Designing a minibinder against dromaiocalcin-1-like

The target is dromaiocalcin-1-like from Characoidei, possibly a single domain of it.

Target sequence: MVHSPQLVLVQKNMTWEEALNYCRDTYTDLASLTSYEENALAVRKSTAAEVSHVWIGLHFVVRYWIWVDGHALEYKAWSGDEDPKCPARNLRCGALETDTNTWTHRDCGEKLNFLCYKK

Starting binder sequence: MTFVELIHKAGGEDIPSEFLKEQLRALFGDAINVDDDDDDDDVDDISYEDLQLLVKLFRYNYYRELRRRRRQ

The two are predicted to dock like this:
Amino acid sequence: MVHSPQLVLVQKNMTWEEALNYCRDTYTDLASLTSYEENALAVRKSTAAEVSHVWIGLHFVVRYWIWVDGHALEYKAWSGDEDPKCPARNLRCGALETDTNTWTHRDCGEKLNFLCYKK
Amino acid sequence: MTFVELIHKAGGEDIPSEFLKEQLRALFGDAINVDDDDDDDDVDDISYEDLQLLVKLFRYNYYRELRRRRRQ
């Protein structure tokens, strides 16, 4: 009876925090992408809507990147070979880059479309 | 000061200590030791903004868990 969450692309331009609040108010949470298959689905939805960058639930806290919904960060798709280790203070939010199927760290105040999930 | 004590001081007093320990273990795994009663070195490096984000996340998860329990 356990169902996978459904990814929902929200085509509104919001900061990372605004997107988080929107997802938590309207759906369940800002999306976590915990497998190759789930990452590929996120890329397909965003590409079909012609969106090149979308916020996902990645944030750097203390010394580590985390999924804000509490999922373990085991599967990784960063654009480089490793997690960004020392992001500048304002560059501590993660986004999906659909052209490369990878994650990049970006300025949290940037207004982007975003992915929520629905339970 | 432990991570749990810091979270409580930053506005998370309504969140039980054991729930906070579970959340910290889930997010950070073996990278931090939440069971140690001694001061954590990692708490000296946490920024106010990061601390506020953690409080917000843990409170959201706690009250969602309480709501889930009422349905059982």

All structures and binding effects here are computed rather than measured, so they may be mistaken.

The first candidate changes the binder's Leu27 to Ala and Phe28 to Tyr, both in helix 2. The predicted verdict is an improved binder. The starting design has no reliable placement on the target, whereas now Ala27 rests against the target's Ile66, and Tyr28 lies among its Val62, Tyr64 and Ile66 while hydrogen bonding to the backbone of its Val61. A ring with a polar tip plausibly suits this greasy patch with exposed backbone, though either change could be responsible. This becomes the best design so far.

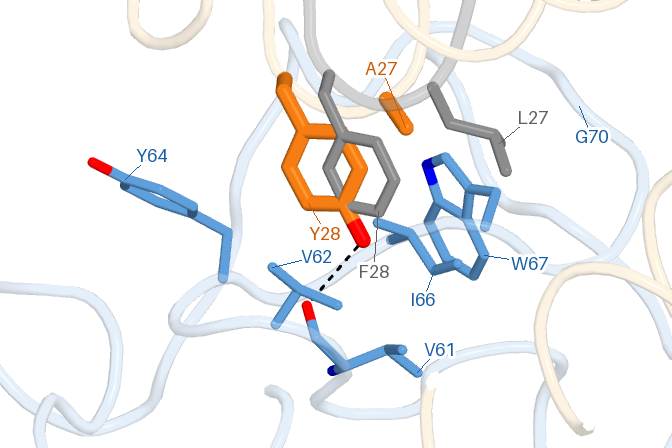
Leu27 to Ala and Phe28 to Tyr near the target's Val61, Val62, Tyr64 and Ile66, with old side chains gray, new ones orange and target residues blue. Dashes in these pictures mark polar contacts in a single prediction; some don't hold up in repeat predictions, and the text doesn't count them.

Next come Asn61 to Leu and Arg64 to Trp, in helix 3. Put simply, the pair is predicted to make the binder stick much less tightly. Asn61 had hydrogen bonded to the backbone of the target's Val68, and Arg64 had a salt bridge to its Asp29 and a hydrogen bond to its Asp69 backbone. Hydrophobic replacements are ill equipped for these jobs, and the candidate cannot be placed reliably. Both are dropped.

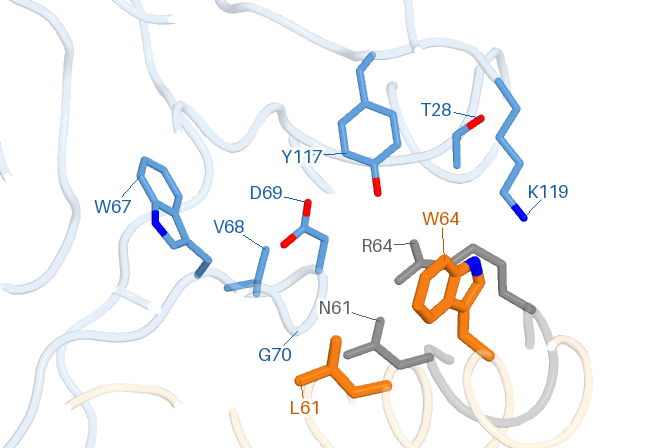
Asn61 to Leu and Arg64 to Trp beside the target's Thr28, Val68 and Asp69.

Grafting Leu54 to Ile and Tyr60 to Leu onto the best design so far loosens its predicted grip. In helix 3, Leu54 had touched the target's Val61, while Tyr60 lay along its Arg24 and bonded to its Thr28 backbone. The binding position is now uncertain. Leucine cannot make that bond, and isoleucine is less comfortable in a helix, so either may contribute. Neither is kept.

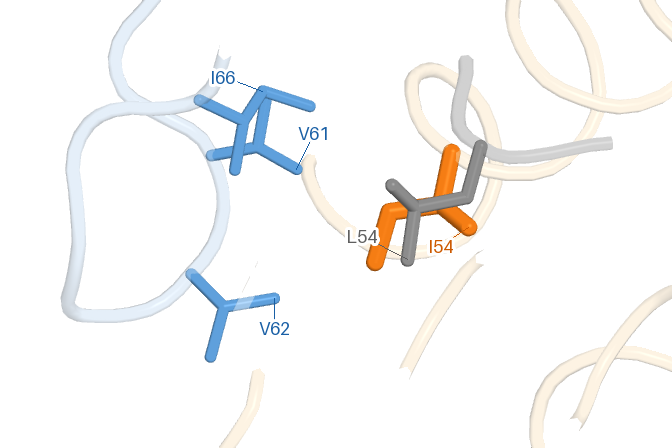
Leu54 to Ile near the target's Val61, Val62 and Ile66.

Another candidate has Ala26 to Gly in helix 2 and Tyr60 to Gln. Judged against the best design so far, its predicted hold is neither firmer nor looser. Gly26, like alanine, only grazes the target's loop around Ala72. Gln60 still lies along the target's Arg24 and now hydrogen bonds to it. The binder's Arg64 takes over the bond to the target's Thr28 backbone but approaches the like-charged Arg24, and the backbone bonds to the target's Val68 and Asp69 disappear. Gains and losses apparently balance, and the changes are set aside.

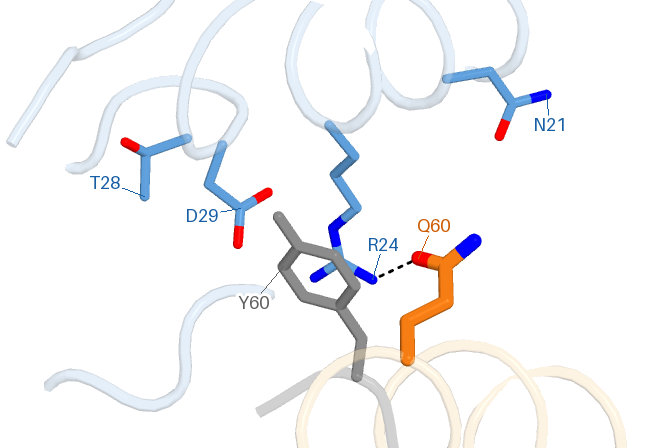
Tyr60 to Gln beside the target's Asn21, Arg24, Thr28 and Asp29.

Relative to the best design so far, Tyr28 to Arg with Leu57 to Pro is predicted to disfavor complex formation. No dependable arrangement emerges. Arginine replaces the ring that sat in the target's hydrophobic patch with a charge, and proline may kink helix 3 where Leu57 met the target's Val68. Both are discarded.

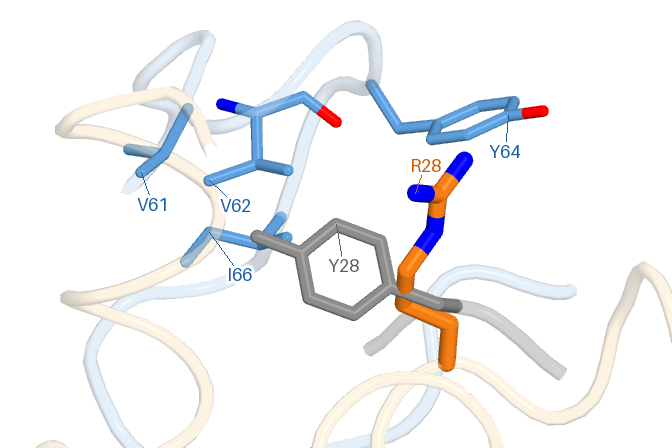
Tyr28 to Arg, laid onto the earlier design's pose, with the target's Val61, Val62, Tyr64 and Ile66.

When Asp50 to Tyr and Tyr60 to Arg are applied in helix 3, contact with the target is expected to weaken. Asp50 had sat against the target's Val61, where a large ring may not fit, and Arg60 would face the target's Arg24, positive against positive. These remain inferences, since the candidate finds no clear docking position. It is not kept.

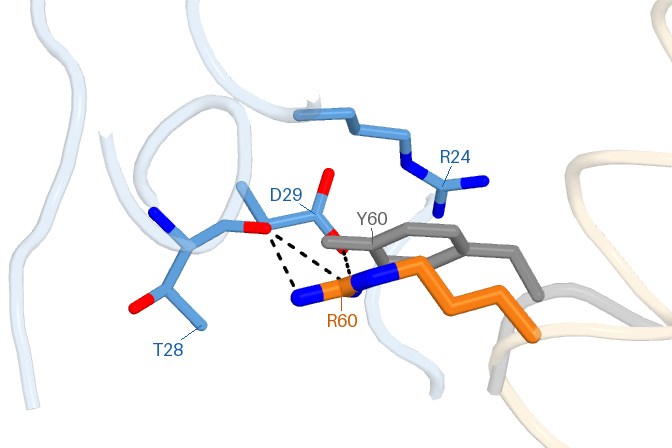
Tyr60 to Arg near the target's Arg24, Thr28 and Asp29.

The next candidate combines Ala31 to Lys and Ile46 to Val, both in loops, with Leu57 to Asp. The predicted verdict is a better binder. Asp57 keeps leucine's contact with the target's Val68 and adds a salt bridge to its Arg24. Lys31 and Val46 preserve contacts with the target's Tyr64 and Val62, respectively. The binder's Lys31 and Arg68 also lie near like charges, the target's Lys76 and Lys119. The salt bridge is an attractive explanation, but it is not tested alone. All three changes are carried forward.

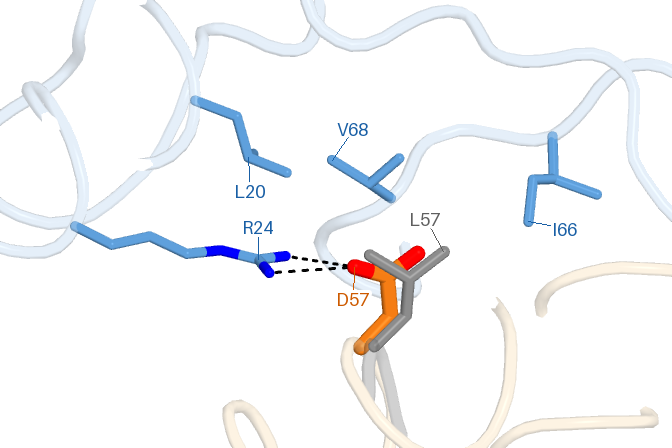
Leu57 to Asp beside the target's Leu20, Arg24, Ile66 and Val68.

Now consider Arg64 to His alone. In plain terms, the binder is predicted to stick far less tightly, and its placement becomes unreliable. Histidine is shorter and mostly uncharged, so it probably cannot reproduce arginine's links to the target's Asp29 and Asp69 backbone. Here the loss can be assigned to one position. Arg64 stays.

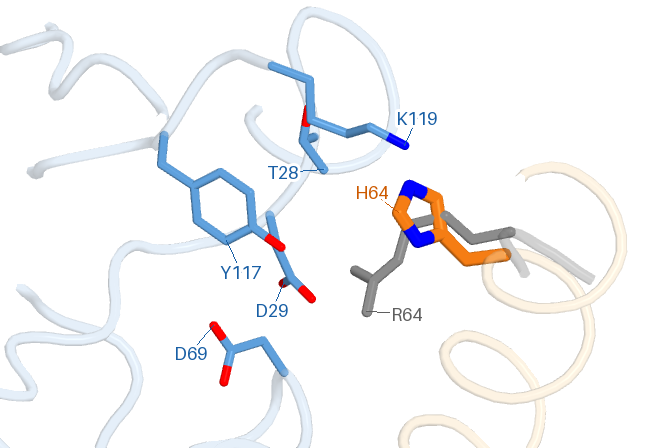
Arg64 to His near the target's Thr28, Asp29 and Asp69.

Adding Leu20 to Ile in helix 2 and Asp40 to Asn in a loop improves the predicted grip of the best design so far. Neither position makes lasting contact with the target before or after, so the contacts do not explain the gain. Both changes are retained.

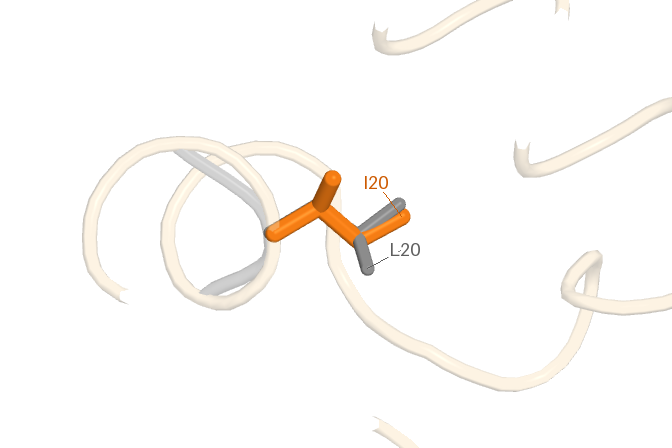
Leu20 to Ile, with no target residue close enough to be drawn.

With Ala27 to Arg and Asp50 to Asn, the predicted hold is much looser than that of the best design so far. Ala27 had nestled against the target's Ile66, where a long charged side chain may be too much. Asp50 had touched the target's Val61 and Val62 and bonded to the latter's backbone, a bond that may favor a charged acceptor. The complex is no longer well defined, and both changes are rejected.

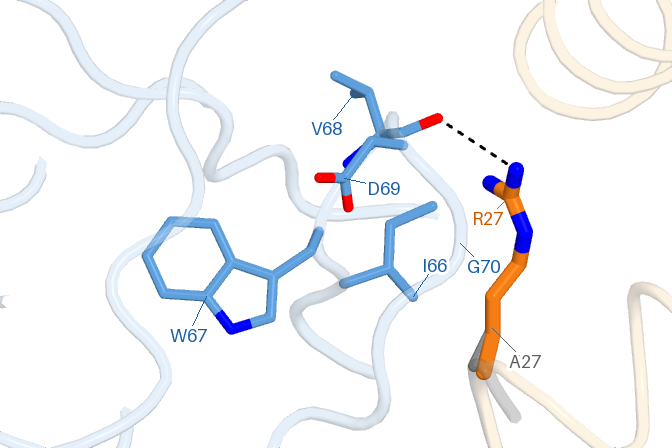
Ala27 to Arg beside the target's Ile66, Trp67, Val68, Asp69 and Gly70.

Relative to the best design so far, Asp44 to Lys, Asp45 to Gly and Asn61 to Leu together are predicted to strongly disfavor the complex. No convincing placement remains. The two loop aspartates had little direct contact, although Asp44 brushed the target's Arg63, which could repel lysine. Leu61 again cannot bond to the target's Val68 backbone, making it a suspect, though never a change made alone. None is kept.

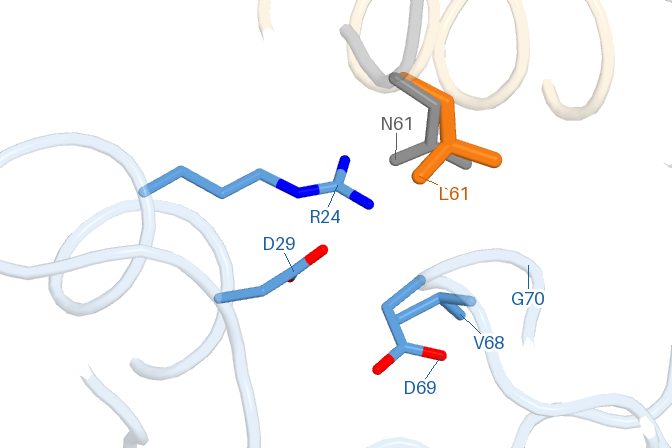
Asn61 to Leu, laid onto the earlier design's pose, near the target's Val68, Asp69 and Gly70.

When Glu49 to Leu and Leu53 to Phe are applied in helix 3, predicted binding stays about the same. Phe53 keeps the contact with the target's His59 and trades its Val61 for Trp16 and Val68. Leu49 loses glutamate's faint contact with the target's Arg89, and the binder's Lys56 loses a salt bridge to the target's Glu17. The ring seems to fit, but there is no net gain and the pair is left out.

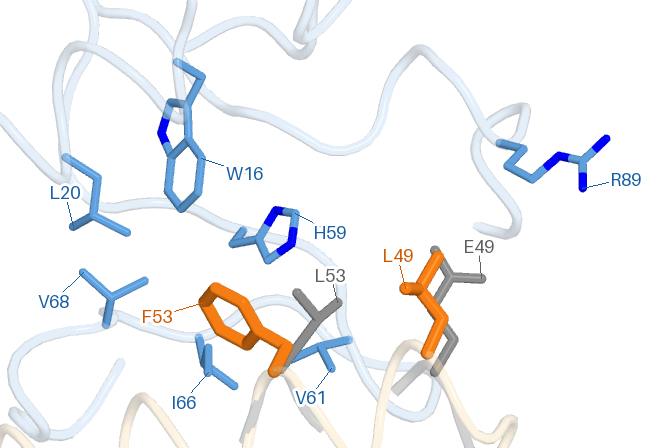
Leu53 to Phe and Glu49 to Leu near the target's Trp16, His59, Val61, Val68 and Arg89.

The following candidate carries only Arg64 to Ile. The predicted verdict is a severely impaired binder, without a settled position on the target. Arginine had leaned on the target's Thr28 as well as bonding to its Asp29 and Asp69. Isoleucine offers only hydrophobic surface, which apparently is not enough. Arginine is retained.

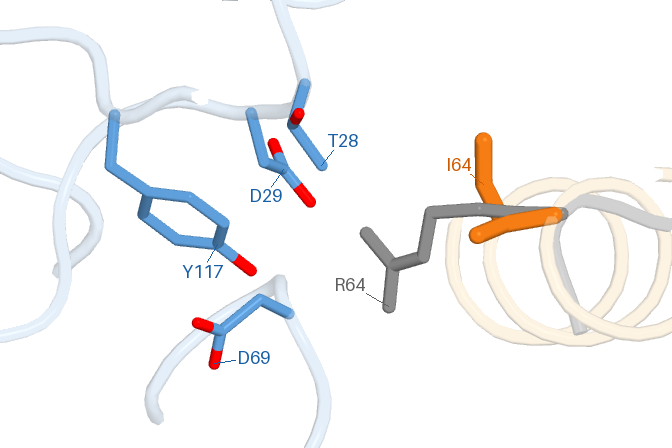
Arg64 to Ile, laid onto the earlier design's pose, near the target's Thr28, Asp29 and Asp69.

Simply put, Thr2 to Ser is predicted to make the binder stick more tightly. Neither residue, in the loop at the start of the chain, stays in touch with the target, so the interface offers no explanation. The change joins the best design so far.

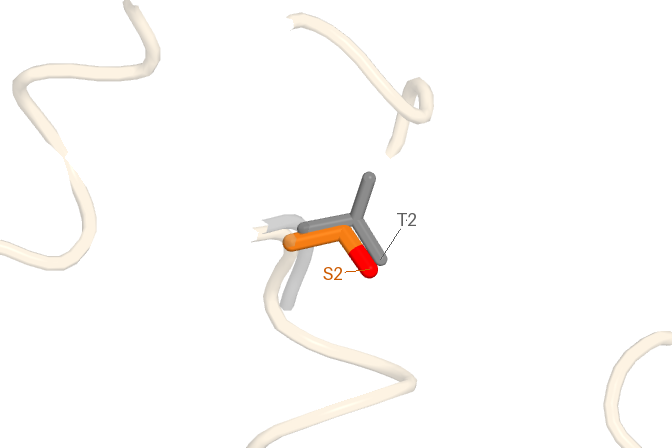
Thr2 to Ser, with no target residue near enough to be shown.

Grafting Leu53 to Met and Arg64 to Glu onto the best design so far greatly loosens its predicted grip and leaves its placement in doubt. Methionine is a mild substitute for the leucine against the target's His59 and Val61. Glutamate, however, turns attraction to the target's Asp29 into likely repulsion, and the other results at this position make it the likelier cause. Both are dropped.

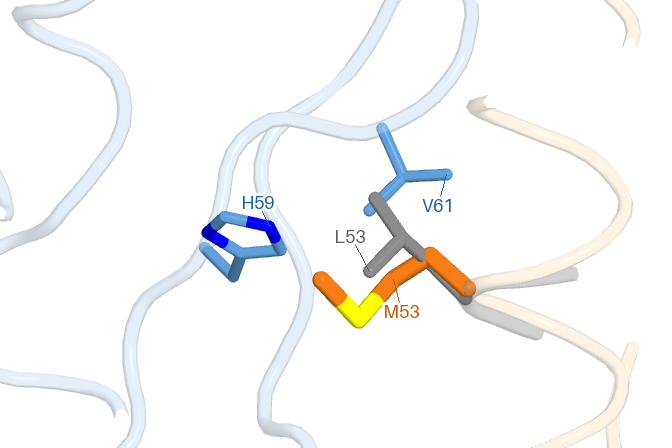
Leu53 to Met beside the target's His59 and Val61.

Tyr28 to Phe and Lys31 to Ala restore two starting residues. Judged against the best design so far, the predicted hold is looser. Phe28 covers the same patch but lacks the hydroxyl that bonded to the target's Val61 backbone. Ala31 still touches the target's Tyr64 and removes a charge near its Lys76. Elsewhere, the binder's Asn61 and Arg64 regain backbone bonds, while its Phe3, Leu54 and Arg64 lose some packing. The missing hydroxyl is a plausible cause, though not an isolated one. Tyr28 and Lys31 stay.

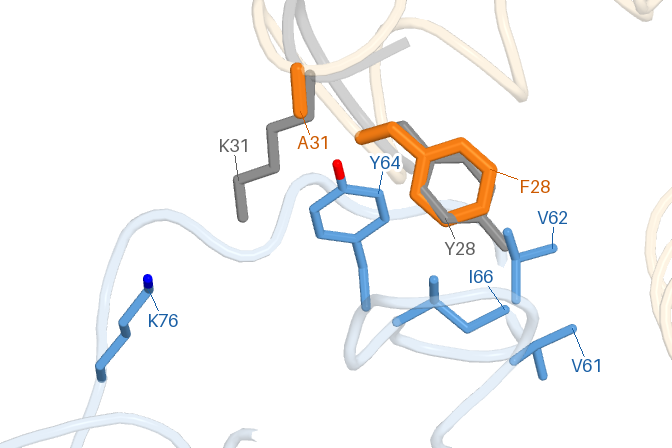
Tyr28 to Phe and Lys31 to Ala near the target's Val61, Val62, Tyr64, Ile66 and Lys76.

Relative to the best design so far, Ile32 to Met is predicted to favor complex formation. This loop residue had only skimmed the target's Arg63 and Tyr64, but the longer, flexible methionine settles against its Val62 and Tyr64, probably filling out the hydrophobic contact. The binder's Asp45 also gains a salt bridge to the target's Arg63, and its Asn61 and Arg64 recover their backbone bonds, while its Phe3 and Arg64 each give up a packing contact. The change is kept.

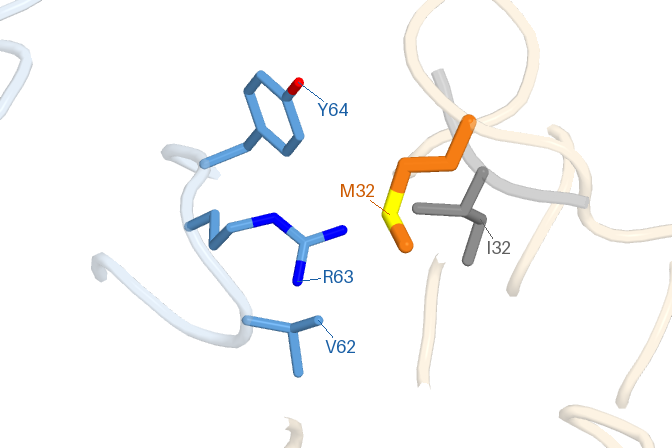
Ile32 to Met beside the target's Val62, Arg63 and Tyr64.

When Ala26 to Tyr is applied, contact with the target is expected to weaken sharply. Alanine had fitted against the target's Ala72, and with tyrosine no trustworthy complex appears. Since glycine was tolerated in an earlier pair, lack of room is the likely reason. Ala26 stays.

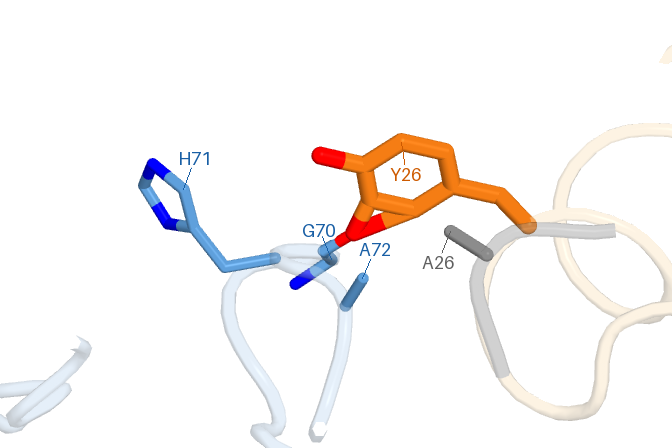
Ala26 to Tyr beside the target's Gly70, His71 and Ala72.

The best design overall is thus the one that gained Met32. It is predicted to bind far better than the start, with a confidently modelled interface.

Final binder sequence: MSFVELIHKAGGEDIPSEFIKEQLRAAYGDKMNVDDDDDNDDVDDVSYEDLQLLVKDFRYNYYRELRRRRRQ

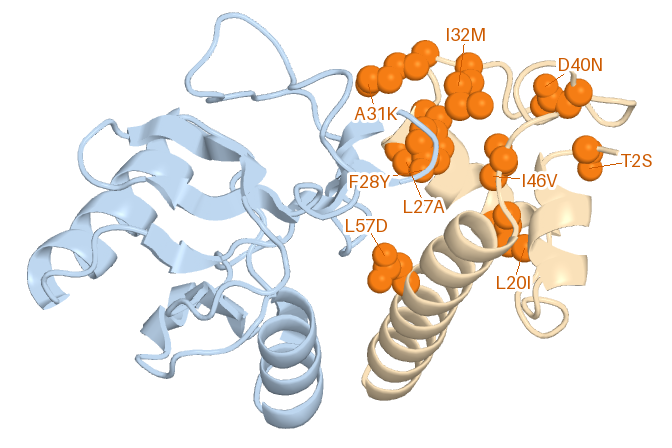
The whole final complex, with the target pale blue, the binder pale orange and side chains that differ from the start as orange spheres.

The predictions favor a binder that covers the target's Val61, Val62, Tyr64 and Ile66 with hydrophobic side chains. On the binder, that means Tyr28, whose hydroxyl also reaches the target's backbone, and flexible Met32, supported by Val46, Leu53 and Leu54. Small residues are favored at 26 and probably 27.

Around this patch, the predictions favor matched charges and backbone hydrogen bonds. The clearest requirement is the binder's Arg64 opposite the target's Asp29. The binder's Asp57, Asp45, Glu49 and Lys56 pair with the target's Arg24, Arg63, Arg89 and Glu17, respectively, while its Asp50, Tyr60 and Asn61 bond to target backbone. The predictions argue most directly against bulk at binder position 26 and against replacing Arg64. On evidence from combined changes, they also discourage leucine at 61, arginine at 27, 28 or 60, replacing Asp50, and proline within helix 3.